# Mutating a minibinder against the Psp operon transcriptional activator

Our target is the Psp operon transcriptional activator from Gammaproteobacteria.

Target sequence: MLLLPPLRERQQDIPLLAEHFAMKMCQELGYELFAGFSEKCHQSLLSYPWPGNVRELKNVVERAIYQNPDPSNPIEELVFNPFASHAEIKTEAKESDWSLPLDYKEWQQQQDTQMLNQALTEAQHNQKRAAQLLGLSYHQFRGMLRKYKMV

Starting binder: SLYDRFMNEELFKELIRSLREKGFSEEVIRVVKQIRRILKLIKEKSKEIRSGKRSSSSRSYLFSLYRRLFRALRVLRKLVRRFRRVASREAN

Every structure and binding effect here is a model's prediction, presumably a reasonable guess but never a measurement.

## Variant 1

We begin with Glu27 to Lys, in the binder's helix 3, where the glutamate sits near the target's similarly charged Glu32. Now, when it comes to this mutation, predicted binding gets better. The binder shifts, Lys27 rests against Glu32, and the binder's Arg30 replaces its Lys78 as that residue's salt-bridge partner. Relief of charge repulsion is the likely reason. This becomes our template, the best design so far, on which we build.

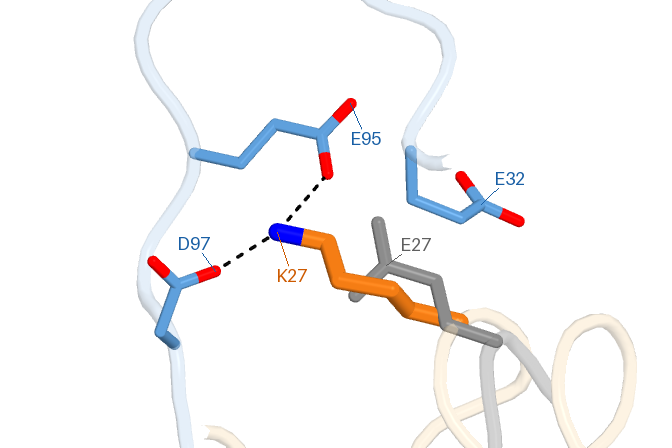
Glu27 to Lys near target Glu32, with the old side chain gray, the new one orange and target residues blue. Throughout, dashed lines are the polar contacts of just the one model drawn; the discussion ignores those that don't recur across predictions.

## Variant 2

Next we pair Lys45 to Val, in helix 3, with Arg77 to Lys, in helix 4. Lys45 forms a salt bridge with the target's Glu39, while Arg77 lies near the target's Lys147. The pair is predicted to make little difference to binding. The pose shifts, Val45 has no lasting contact, and Lys77 still faces a positive charge. The bridge seems dispensable, and we keep the template.

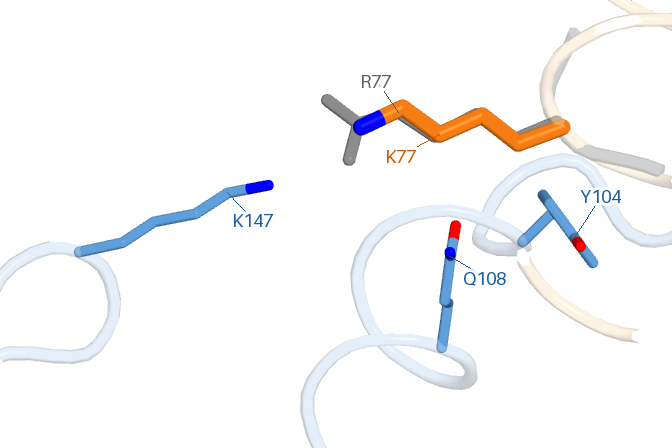
Arg77 to Lys, with target Tyr104, Gln108 and Lys147.

## Variant 3

Here we make Glu44 to Arg, in helix 3, and Arg71 to Tyr, in helix 4. Glu44 has no stable target contact; Arg71 pairs with the target's Glu19 and touches its Met23. Following these mutations, the modelled complex shows improved binding. Arg44 stays free, while Tyr71 lies against the target's Met23 and Leu33. An aromatic ring plausibly suits that greasy patch, though we cannot separate the mutations' effects. Both enter the template.

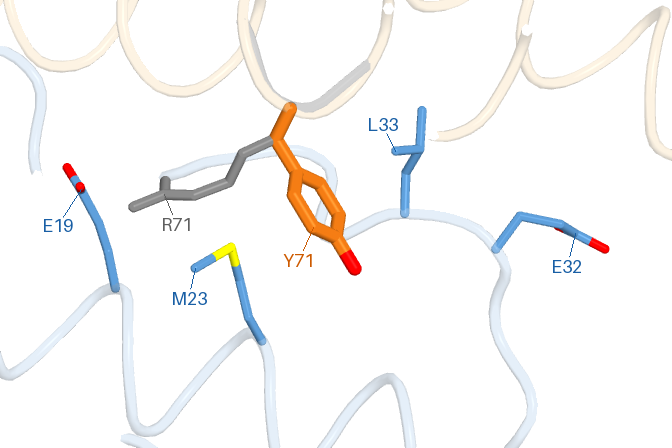
Arg71 to Tyr, with target Glu19, Met23 and Leu33.

## Variant 4

Consider Tyr61 to Arg with Phe83 to Gln, both in helix 4. Tyr61 leans on the target's Glu39 and His42, with a backbone hydrogen bond to the latter; Phe83 touches the target's Asp97 and Trp98. Predicted binding under these mutations is severely impaired. The binder docks differently, with Gln83 disengaged and Arg61 meeting the target's Pro15, Glu39 and His42. Its new salt bridge to Glu39 apparently cannot make up for the lost aromatic packing.

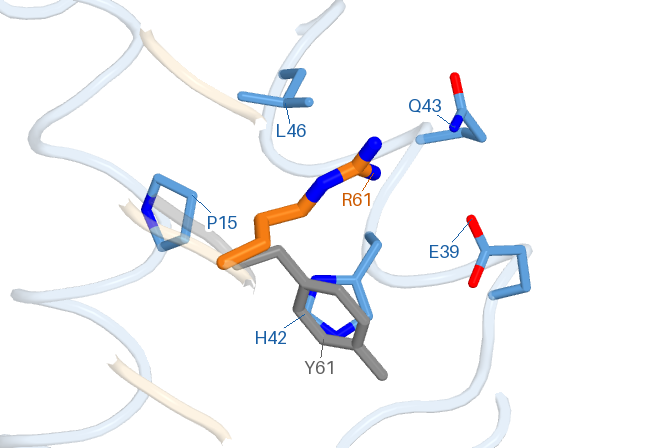
Tyr61 to Arg, the old binder laid onto the new pose, with target Pro15, Glu39 and His42.

## Variant 5

We return to Lys27, resting on the target's Glu32, and mutate it back to Glu. This renders the binder less potent at binding the target, the model predicts. Glu27 still touches Glu32, but acid faces acid again, supporting our repulsion argument. Lysine stays.

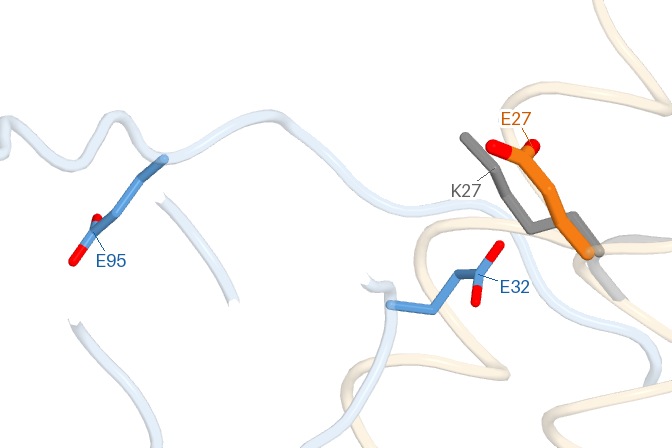
Lys27 to Glu, with target Glu32 and Glu95.

## Variant 6

In helix 4, we try Arg67 to Ala with Phe70 to Tyr. Arg67 bridges to the target's Glu19, touches its Leu16 and Leu134, and hydrogen-bonds to its Leu133 backbone. Phe70 nestles against the target's Met115, Leu136 and Met144. Now, with this pair, computed binding gets worse. The pose shifts and neither replacement holds a contact. Alanine lacks arginine's reach and charge, and tyrosine's hydroxyl may suit a hydrophobic site poorly; either could be responsible.

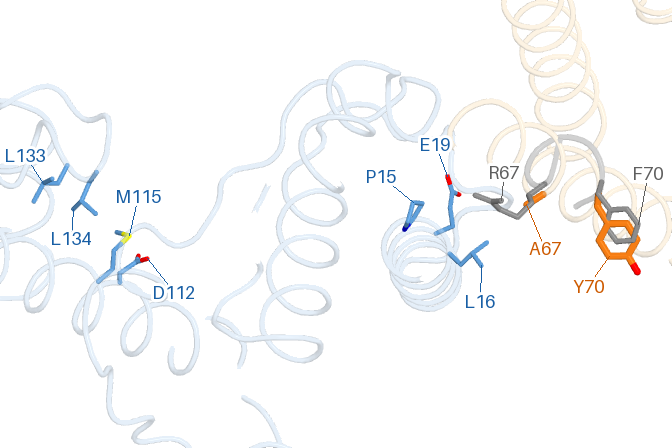
Arg67 to Ala and Phe70 to Tyr, with target Leu16, Glu19, Met115 and Leu134.

## Variant 7

Take Lys22 to Glu, in helix 2, with Gln34 to Lys, in helix 3. Lys22 touches the target's Trp98; Gln34 lies on the target's Leu33 and hydrogen-bonds to its Ser72 backbone. The combination is expected to impair binding. Glu22 meets the target's Pro101 instead, and Lys34 moves its hydrogen bond to the Leu33 backbone. Perhaps neutral glutamine fits between these loops better, but neither mutation is tested alone.

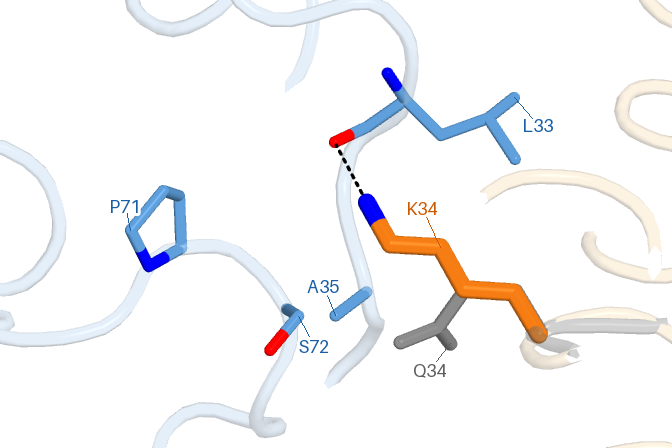
Gln34 to Lys, with target Leu33 and Ser72.

## Variant 8

Now comes Phe83 to Gly, removing the ring that lies on the target's Asp97 and Trp98. Following this mutation, the complex shows essentially unchanged predicted binding. Gly83 only grazes Asp97, so the ring appears expendable, which casts suspicion on position 61 in variant 4. We keep the template.

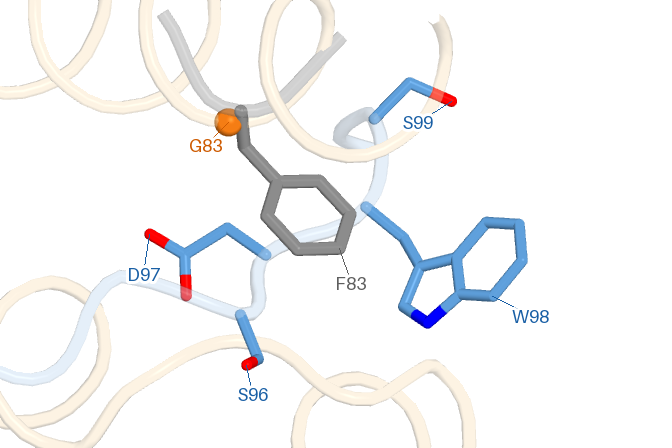
Phe83 to Gly, with target Asp97 and Trp98.

## Variant 9

What about Lys27 to Tyr, where lysine touches the target's Glu32? Modelled binding under this mutation is badly impaired. Tyr27 reaches Glu32, but the binder's Arg30 loses its salt bridge to that residue, and its Val31 loses contact too. The bulky ring may crowd out its neighbours.

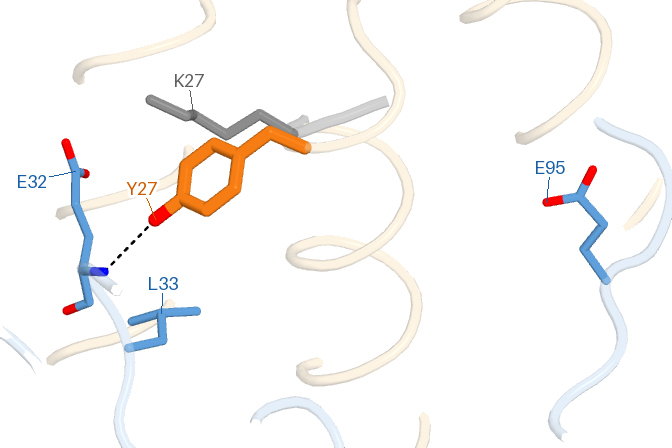
Lys27 to Tyr, with target Glu32 and Leu33.

## Variant 10

Ser25 to Ala alters a binder loop residue that just brushes the target's Glu95. It renders the binder neither more nor less potent in predicted binding. Ala25 has no persistent contact, and packing around the target's Trp98 rearranges. The hydroxyl seems to contribute little, and the template stands.

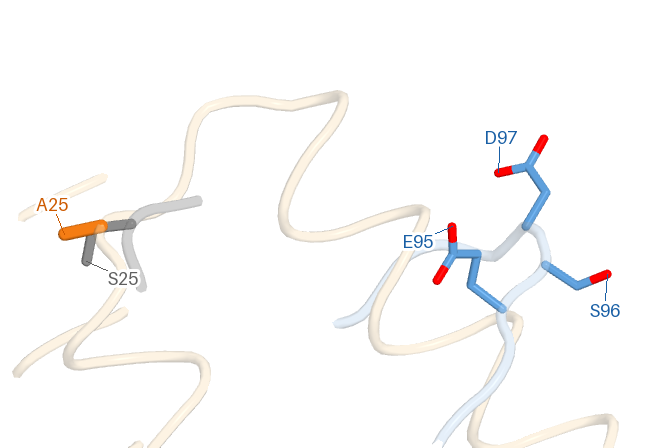
Ser25 to Ala, with target Glu95, Ser96 and Asp97.

## Variant 11

In helix 3, Arg37 hydrogen-bonds to the target's Ser72 backbone, and we mutate it to Lys. Now, when it comes to this swap, expected binding stays about where it was. Lysine makes the same bond, so either long donor seems adequate. We retain arginine.

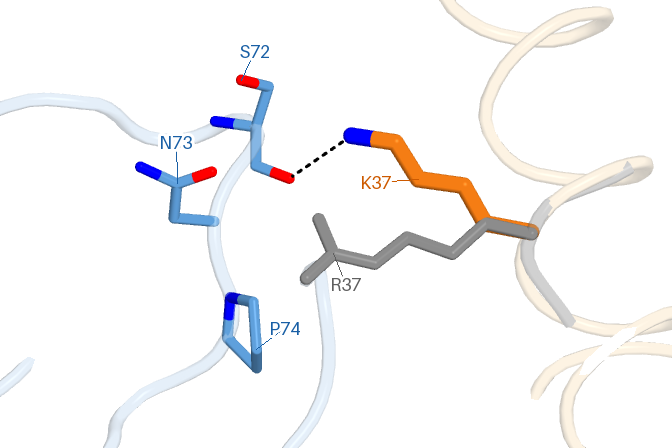
Arg37 to Lys, with target Ser72, Asn73 and Pro74.

## Variant 12

We turn to Tyr66 to Leu, in helix 4, where the ring sits against the target's Met115 and Gln118. This mutation is predicted to improve binding. Leu66 has no steady partner, the pose shifts, and the binder's Leu2, Phe6 and Phe24 leave the target's Trp107 and Trp98. These lost contacts do not explain the gain. Leu66 joins the template.

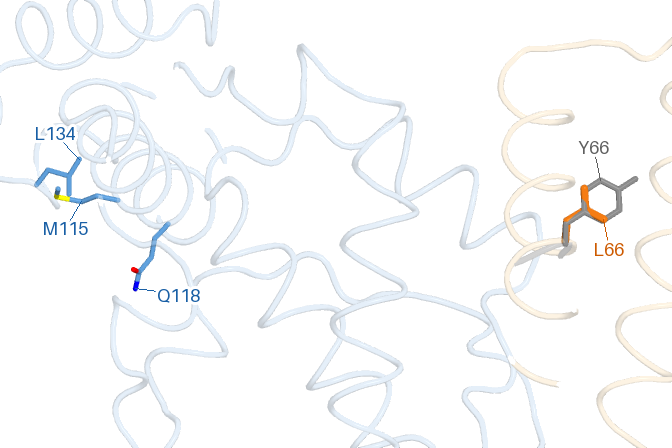
Tyr66 to Leu, with target Met115, Gln118 and Leu134.

## Variant 13

Nearby, we make Arg68 to Ile. The arginine hydrogen-bonds to the target's Ala35 backbone and touches its Gly36. Following the mutation, computed binding is about unchanged. Ile68 settles against the target's Glu19 and Phe34, and the binder's Ser64 gains a hydrogen bond to Glu19, perhaps offsetting the loss. Arginine stays.

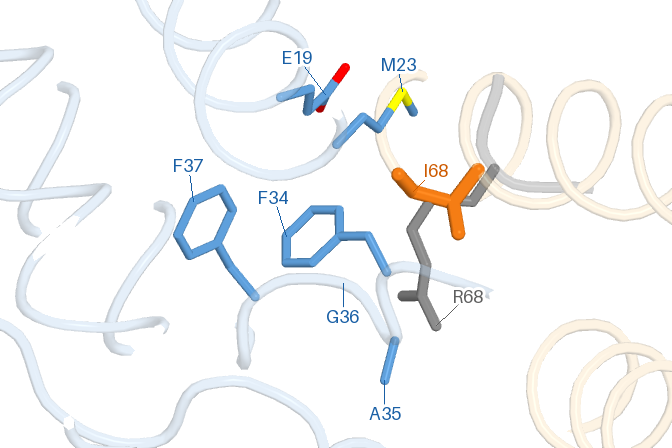
Arg68 to Ile, with target Glu19, Phe34, Ala35 and Gly36.

## Variant 14

Here is Arg77 to Lys alone, at a position without stable target contact in this template. Predicted binding under this mutation is preserved. Lys77 also stays clear and keeps the same charge, so the target presumably notices little. The template remains.

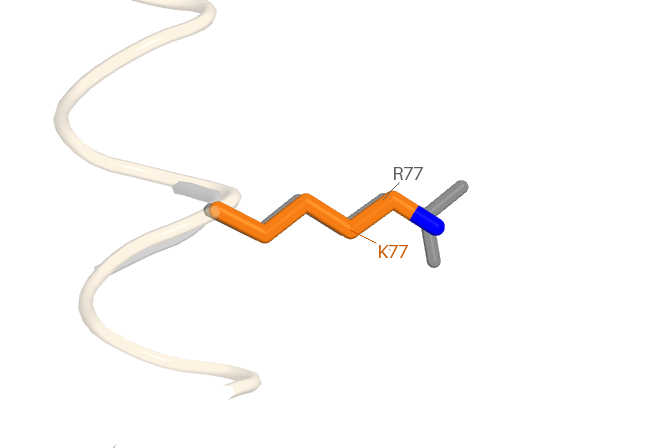
Arg77 to Lys, with no target residue close enough to draw.

## Variant 15

We combine Lys45 to Ser with Arg68 to Glu. Lys45 pairs with the target's Glu39, and Arg68 holds the target's loop at Ala35 and Gly36. The pair renders the binder far less potent in predicted binding. The model cannot place the binder reliably, so we have no contacts to read. Both positions have tolerated uncharged residues, so an acid near the target's Glu19 is a plausible but unproven culprit.

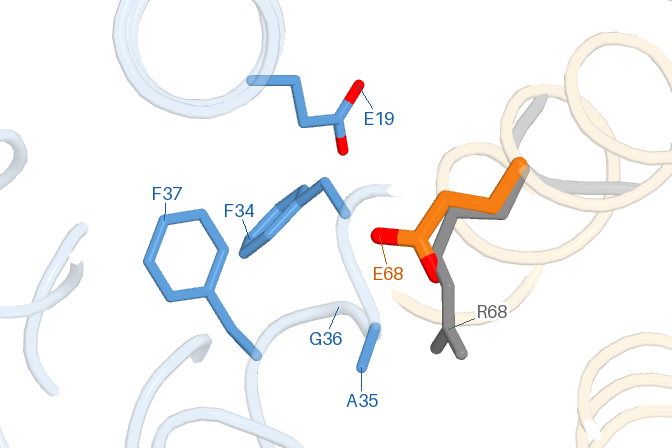
Arg68 to Glu, laid onto the template's pose, with target Glu19, Ala35 and Gly36.

## Variant 16

Lys45 to Asn changes only the partner of the target's Glu39. Now, with this mutation, modelled binding stays roughly level. Asn45 scarcely reaches Glu39, again suggesting that this salt bridge matters little. We keep lysine.

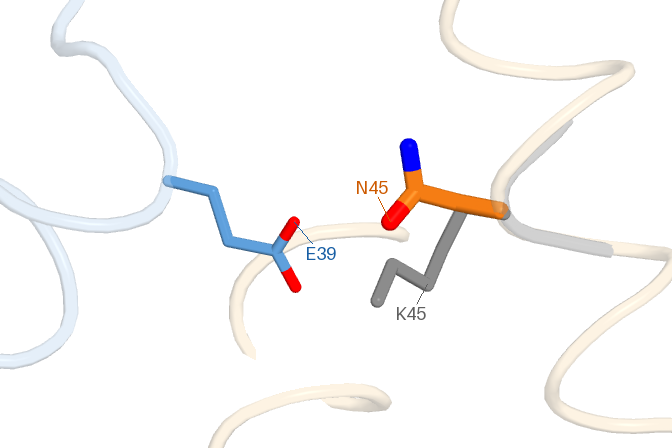
Lys45 to Asn, with target Glu39.

## Variant 17

Next, Tyr61 to Arg accompanies Arg67 to His. Tyr61 covers the target's Ser38, Glu39 and His42; Arg67 touches the target's Leu16 and bridges to its Glu19. Together the mutations are predicted to impair binding severely. Arg61 pairs with Glu39 and hydrogen-bonds to the target's Phe37 backbone, while His67 hydrogen-bonds to Glu19 and touches the target's Met23. The binder's Ser60 loses hold of His42. Echoing variant 4, arginine seems a poor substitute for the ring, though His67 may share the blame.

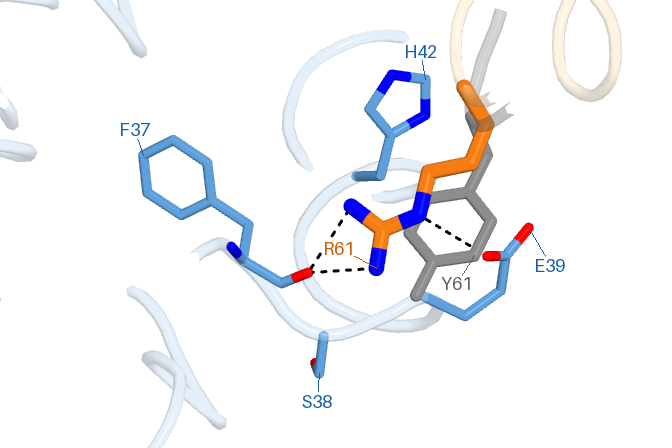
Tyr61 to Arg, with target Phe37, Ser38, Glu39 and His42.

## Variant 18

Lys27 to Ala trims the side chain lying on the target's Glu32. Following this mutation, the complex shows much the same predicted binding. Ala27 still touches Glu32, suggesting that our first gain came from removing an acid more than from adding a base. The template stays.

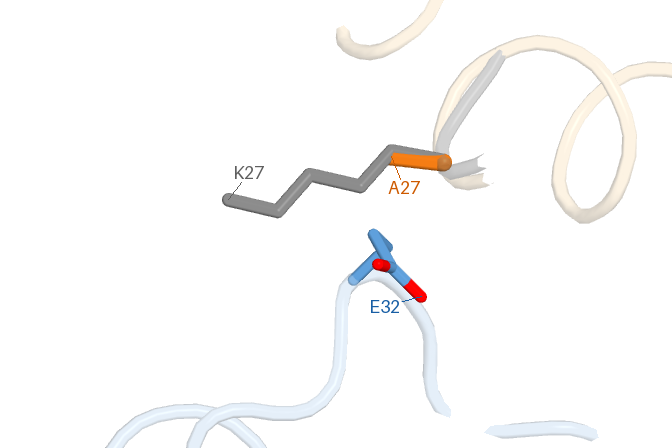
Lys27 to Ala, the old binder laid onto the new pose, with target Glu32.

## What this target wants

The best design is variant 12, carrying Glu27 to Lys, Glu44 to Arg, Tyr66 to Leu and Arg71 to Tyr. Its interface is confidently modelled, and it is predicted to bind far better than the starting binder.

Final binder: SLYDRFMNEELFKELIRSLREKGFSEKVIRVVKQIRRILKLIKRKSKEIRSGKRSSSSRSYLFSLLRRLFYALRVLRKLVRRFRRVASREAN

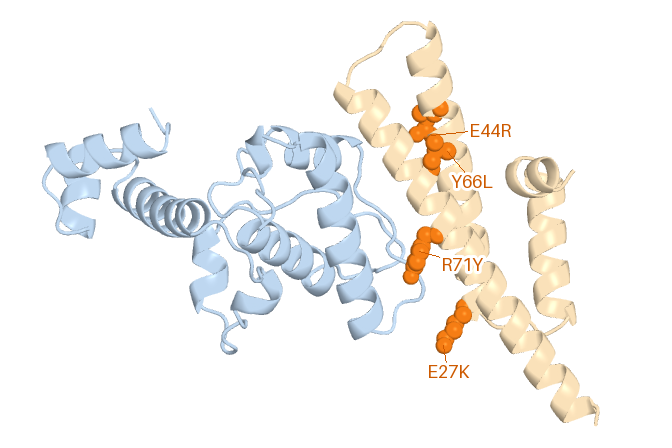
The final complex, target pale blue and binder pale orange, with mutated side chains as orange spheres.

The predictions favor an interface carried by binder helices 3 and 4. Beside the target's Glu32, they favor lysine or alanine at binder position 27, with Arg30 free to form a salt bridge. The target's Leu33 takes packing from the binder's Val31, Gln34, Tyr71, Ala72 and Val75, with Tyr71 also covering the target's Met23. The binder's Gln34 and Arg37 donate hydrogen bonds to the target's Ser72 backbone.

The predictions also favor keeping the binder's aromatic Tyr61 against the target's His42 and its long, positive Arg67 by the target's Glu19, although both were only mutated in pairs. Leucine is preferred to tyrosine at binder position 66, for unclear reasons, while positions 25, 45, 77 and 83 look tolerant. The predictions argue against glutamate or tyrosine at 27 and, less certainly, arginine at 61 or glutamate at 68.